# Fitting antibody loops to a GIY-YIG protein

How does an antibody grip a surface where oily side chains sit among charged ones? This site, on a GIY-YIG domain-containing protein from Pseudomonadota, mixes the two across helices, strands and loops. A binder has to cover the nonpolar parts without stranding polar groups away from water.

Every structure and outcome here is computed, not measured.

The target: MQKQPCVYFLSSVNKNALYIGVTSNLKKRVWLHKSNAVNGFSKRYQTHELIYFELYSTMDLAIAREKQVKKWRRQWKNELVDTHNPEWLDLYLSL

The starting antibody Fv: VH: QVHLQQSGAELMKPGASVKISCKATGYTFTNYAIEWVKQRPGHGLEWLGEILPRIGITHYNEKFKGKATFTTDTSSNTAYMQLSSLTSEDSAVYYCSRSRLLVAMEYWGQGTSVTVSS VL: DIVMTQATPSIPVTPGESVSISCRSNKSLTHGNGLTFLYWFLQRPGQSPRLLIFRASNRASGVPDRFSGSGSGTAFTLRISRVEAADVGIYFCLQSLQRPPTFGAGTKLELK

Backbone model:
Amino acid sequence: MQKQPCVYFLSSVNKNALYIGVTSNLKKRVWLHKSNAVNGFSKRYQTHELIYFELYSTMDLAIAREKQVKKWRRQWKNELVDTHNPEWLDLYLSL
Amino acid sequence: QVHLQQSGAELMKPGASVKISCKATGYTFTNYAIEWVKQRPGHGLEWLGEILPRIGITHYNEKFKGKATFTTDTSSNTAYMQLSSLTSEDSAVYYCSRSRLLVAMEYWGQGTSVTVSS
Amino acid sequence: DIVMTQATPSIPVTPGESVSISCRSNKSLTHGNGLTFLYWFLQRPGQSPRLLIFRASNRASGVPDRFSGSGSGTAFTLRISRVEAADVGIYFCLQSLQRPPTFGAGTKLELK
């Protein structure tokens, strides 16, 4: 099974909460979030909409990117999404 | 109509710098990434990097980091690329293009030829 | 970086023929069930590239249905049925799975 390291953003329906994560299996990980099988922030704030992701060759690169992006101010995170997915569409069914 | 209008051809001396513009019309400039691409005979097409126009977040191809610098002016809907310390290897046609996550490089500028004479 | 290979640099065609252009990657461009980060562009003489096919098989707006893309994993094909004179130019594939995005060297389609 070939891993697909990626950084991903989840949003609440009202766009007020963003969750940033890293995984090697995006479809499975987003499904777990949508089913509330992941404790913590995502379950508490219902961040279930996959609005952005970036693919990398290794988990080390994805983790480094995730750490970088987590430190950004909210407006920088918003620009990344606004630019690449301007309608903030849930991309999950495209996976 | 989405349109990307680039500045005209440049004839430059080695060691100089040049700044290429890409003016966007027909869409909300701050909602899409601008990507830069280099084309040379024998080397094909090479991605230089991207800029996100609203705040100016950049992501460079490591091969061109330090050579190319991207900026934007959101008041004029214009993206810029500066090439520094020009050499003959920088002689090429440079394109801007508009991208988003699931549809890369959907629209392209007409290209800007840069010629570095010895 | 992912290496994109277009093994055939030039294909001569007669108008009305069908032609296939191949592109291979040294790593799979498909992950999971849905997304294949492979794109096809046409650059006509003296023009900038034009997007034809995004994500392996989806035609871009305004692209005739005689252009079709197929393939997955590491092997991809652009098929052009009933080639016209306007189809002359260089066809490039692009992967955007992994940064940096990378292009094939191109396949020139030219009239016999």

Numbering runs sequentially along each chain. Binder residues are marked heavy or light; unmarked ones are the target's. Each step mutates the baseline, the best design so far.

## Heavy L102I / light S28G/L35F

Light L35 packs against F53, S94 and L95, while heavy L102 and light S28 only graze the target. Taken together, these mutations appear to disfavor predicted binding. No reliable pose emerges, and the blame cannot be divided. The baseline stays.

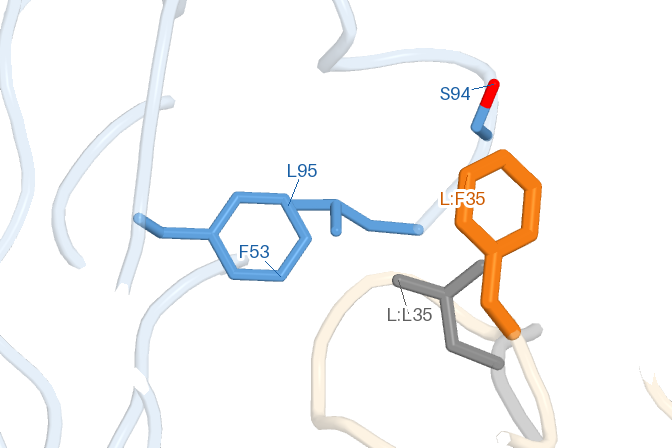
Light L35F overlaid on the earlier pose near F53, S94 and L95, with the old side chain gray, the new orange and the target blue. In every panel, a dashed line is a polar contact in that particular model; some don't hold up in repeat predictions, and the text doesn't count them.

## Heavy R54K

Heavy R54 forms a salt bridge with D82 and a backbone hydrogen bond to E79. Carrying R54K, the binder is predicted to attach less firmly, so arginine stays. The pose is uncertain, but lysine keeps the charge, suggesting that arginine's reach or broad guanidinium group matters.

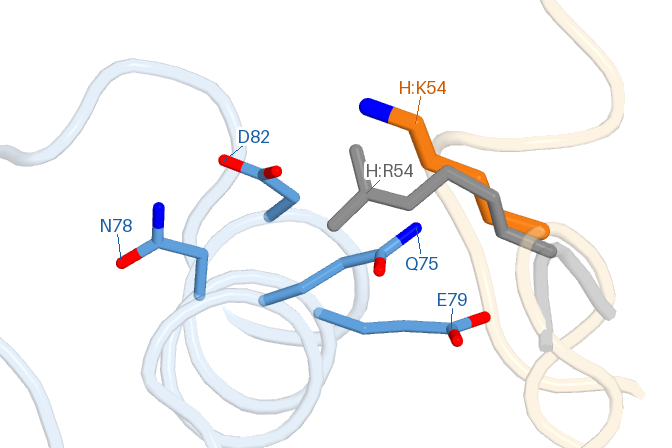
Heavy R54K with Q75, N78, E79 and D82.

## Light H31F

Light H31 rests against Q4. Predicted affinity improves after H31F, which joins the baseline. The phenyl ring keeps Q4 and adds L26, F53, L55 and L95, a greasy patch that probably suits it better than polar histidine. Elsewhere, heavy R54 gains a salt bridge with E79.

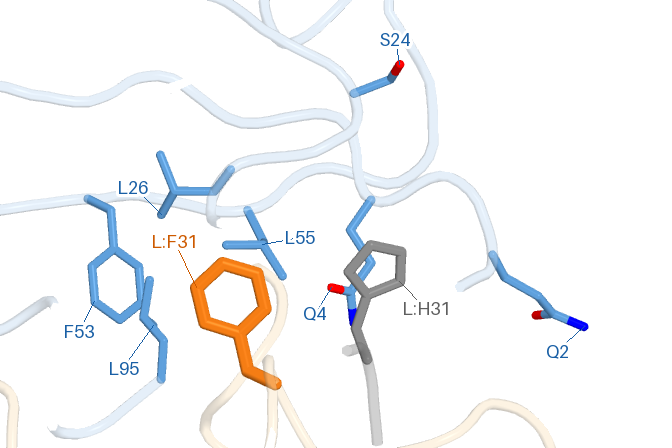
Light H31F among Q4, L26, F53, L55 and L95.

## Light G32F

Light G32 only brushes Q4 and L95. After G32F, the modelled binder holds on far more tightly than the baseline, and replaces it. The ring packs on L26, K27, L50 and Y92, and light N33 gains a hydrogen bond to the L91 backbone. The benefit could come from new packing or from steadying the loop by removing a flexible glycine.

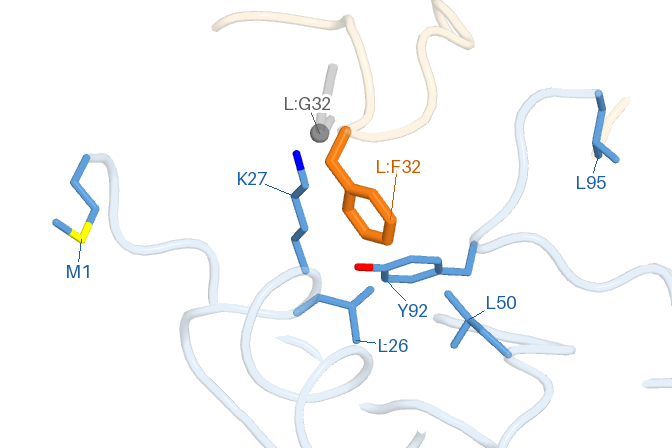
Light G32F with L26, K27, L50 and Y92.

## Light F32P

Light F32 now lies against those four residues. On its own, F32P appears neutral for predicted binding, and phenylalanine stays. Proline makes only glancing contact with K27 and L95, so the ring's packing looks dispensable. Both residues restrict the backbone more than glycine does, which may be their shared advantage.

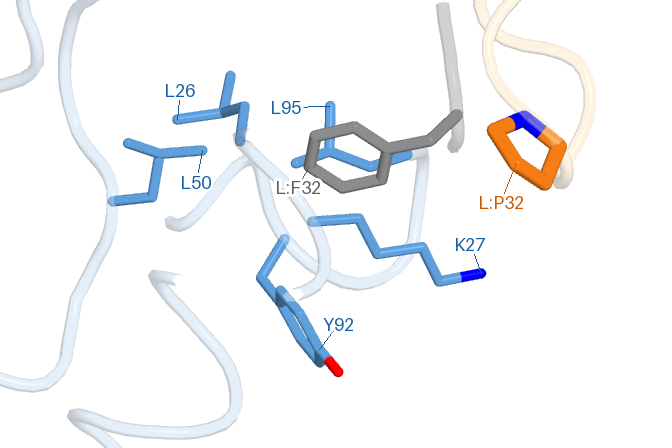
Light F32P with L26, K27, L50, Y92 and L95.

## Light L35G

In this baseline, light L35 packs on L95. With L35G, the binder is expected to attach far less firmly, so leucine is kept. Glycine hardly reaches L95, and light N33 loses its hydrogen bond to L91. Removing the side chain probably both uncovers nonpolar surface and loosens the loop.

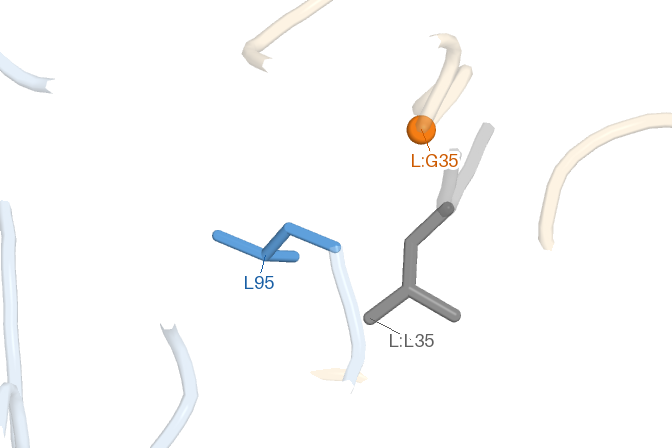
Light L35G beside L95.

## Light F37M

Light F37 leans against F53. Predicted affinity after F37M is sharply reduced, and the baseline stands. Methionine finds no lasting contact, and the light N33 hydrogen bond goes again. A flexible chain seems a poor substitute for a flat ring against this aromatic residue.

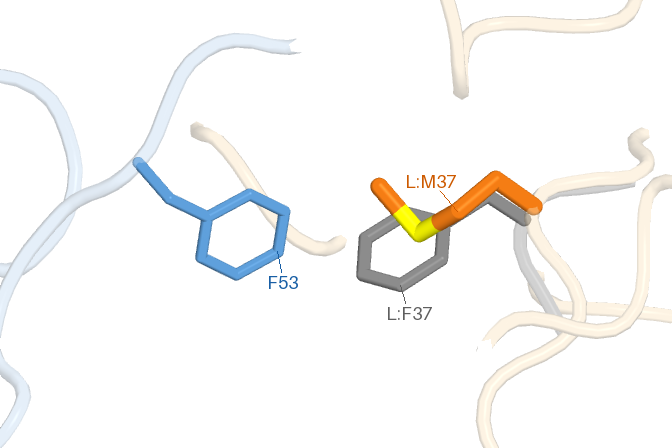
Light F37M beside F53.

## Heavy N31G/L101M / light R99M

Heavy N31 skims D82 and T83, and heavy L101 packs on H84 and hydrogen-bonds to it through the backbone. Light R99 contacts Y52, E54, L55 and Y56, but sits near the positively charged R65.

After these mutations, the binder is predicted to hold on more tightly, and all three enter the baseline. Heavy M101 keeps the H84 bonds and adds packing on Y52 and F53. Light M99 retains the backbone hydrogen bond to L55 and packing on Y56, without the like charge. Heavy G31 remains peripheral. Extra packing and reduced repulsion are both plausible causes, but neither is isolated.

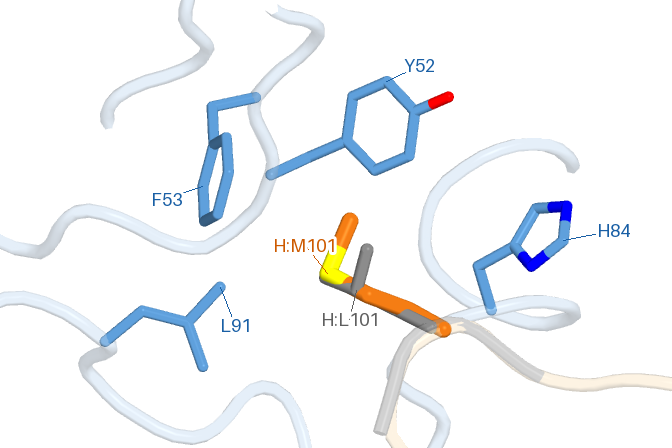
Heavy L101M with Y52, F53, H84 and L91.

## Heavy L52F

Heavy L52 sits against L80 and T83 on a target helix. Taken alone, L52F appears to strongly disfavor predicted binding and is dropped. There is no trustworthy pose to inspect, though the ring may simply be too bulky here.

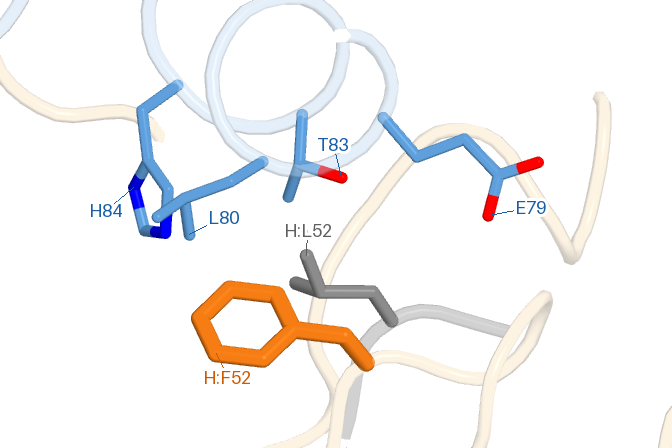
Heavy L52F with E79, L80, T83 and H84.

## Heavy M101F

Heavy M101 touches Y52, F53 and H84. Carrying M101F, the binder is predicted to attach less firmly, so methionine remains. The ring preserves the H84 hydrogen bonds but trades Y52 for L91. A pliable side chain may fit among these aromatics more easily.

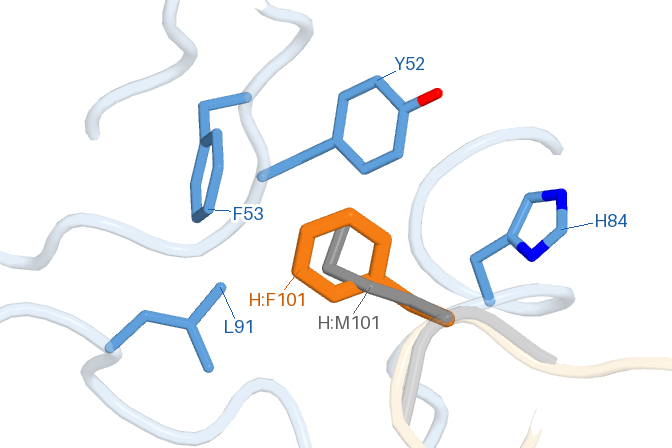
Heavy M101F with Y52, F53, H84 and L91.

## Heavy L102F

Heavy L102 lies just within reach of H84 and L89. Predicted affinity after L102F is essentially unchanged, and leucine stays. The ring packs on N85 and L91, and the contacts do not explain why this brings no gain.

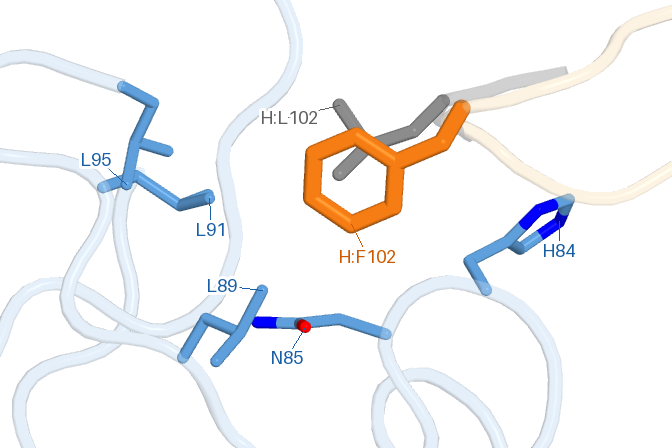
Heavy L102F with H84, N85, L89 and L91.

## Heavy R100F

Heavy R100 packs on P86. After R100F, the modelled binder holds on more loosely than the baseline, which stands. Phenylalanine still meets P86, but neighboring heavy M101 loses Y52 and its H84 hydrogen bonds. The cost probably comes from displacing the loop.

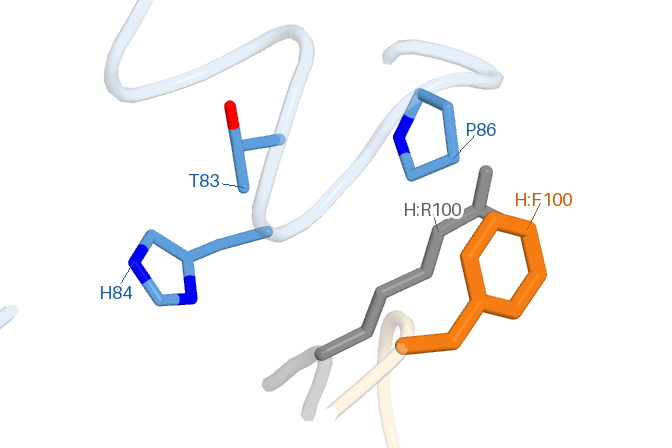
Heavy R100F with T83, H84 and P86.

## Heavy I57G

Heavy I57 covers W72, W76 and E79. By itself, I57G appears to disfavor predicted binding and is set aside. Glycine scarcely meets W72. Heavy L52 picks up that tryptophan, but apparently cannot make up for the lost hydrophobic cover.

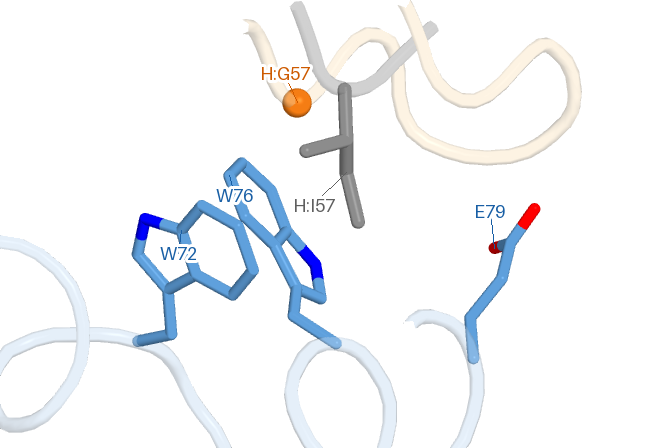
Heavy I57G with W72, W76 and E79.

## Heavy Y32R/I55T / light F31R

Heavy Y32 grazes T83, heavy I55 packs on Q75, W76 and E79, and light F31 meets L26, L50 and F53. Carrying these mutations, the binder is expected to attach far less firmly, and none is kept.

Heavy R32 stays marginal. Heavy T55 gains hydrogen bonds to E79 but loses Q75, while heavy R54 loses its E79 salt bridge. Light R31 leaves the greasy patch for Q2 and Q4. The new polar contacts seem not to repay these losses, though no single mutation can be blamed.

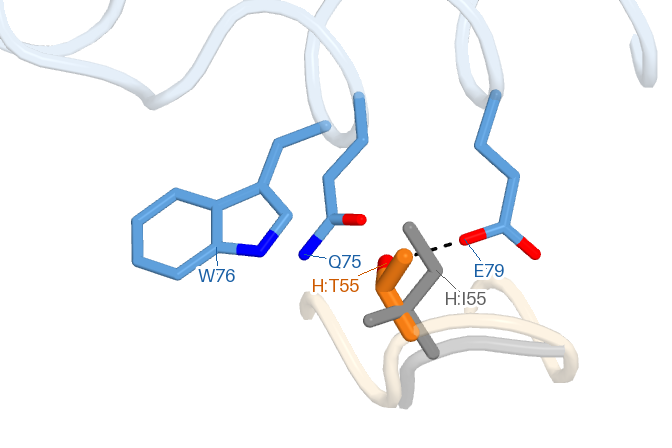
Heavy I55T with Q75, W76 and E79.

## Light N33W

Light N33 hydrogen-bonds to the L91 backbone. Predicted affinity drops steeply after N33W, so asparagine stays. Tryptophan packs on K27 and gives up that bond. A small polar side chain likely fits against this target loop in a way the bulky indole cannot.

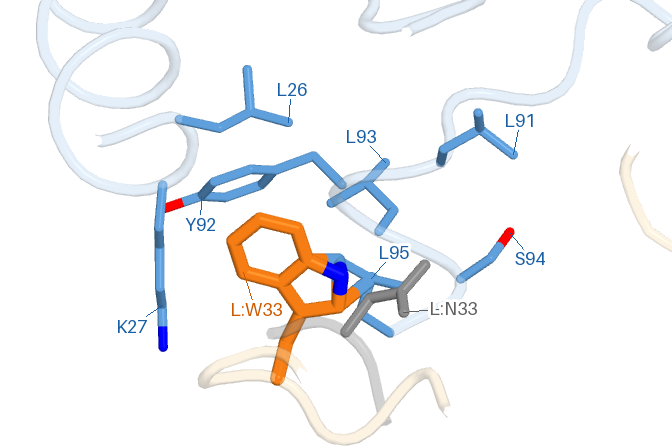
Light N33W with K27, L91, Y92 and L95.

## The final design

The best design carries heavy N31G/L101M and light H31F/G32F/R99M. It is predicted to bind far better than the start, with a confidently modelled interface.

Its sequence: VH: QVHLQQSGAELMKPGASVKISCKATGYTFTGYAIEWVKQRPGHGLEWLGEILPRIGITHYNEKFKGKATFTTDTSSNTAYMQLSSLTSEDSAVYYCSRSRMLVAMEYWGQGTSVTVSS VL: DIVMTQATPSIPVTPGESVSISCRSNKSLTFFNGLTFLYWFLQRPGQSPRLLIFRASNRASGVPDRFSGSGSGTAFTLRISRVEAADVGIYFCLQSLQMPPTFGAGTKLELK

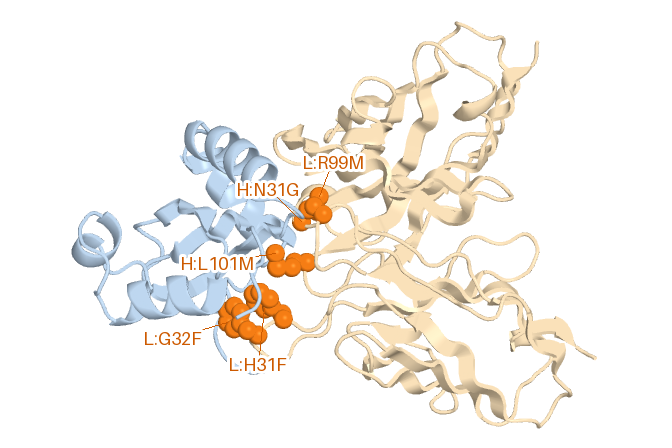
The final complex, with the target pale blue, the binder pale orange and the mutated side chains as orange spheres.

## What this target wants

The predictions favor hydrophobic cover around L26, F53 and L95, supplied by phenylalanines at light 31 and 37 and leucine at light 35. Light 32 does equally well with phenylalanine or proline, and light 33 prefers asparagine, which bonds to the target's backbone.

On the helical side, they favor leucine at heavy 52, arginine at heavy 54 near E79, and aliphatic bulk at heavy 57 against the tryptophans. Heavy R100 and M101 support the backbone pairing with H84. Methionine at light 99 and isoleucine at heavy 55 also fit, though neither is tested alone.

Avoid aromatic rings at heavy 52, 100 and 101, tryptophan at light 33, and glycine at light 35 or heavy 57. Even mild-looking swaps, such as lysine at heavy 54 or methionine at light 37, weaken predicted binding.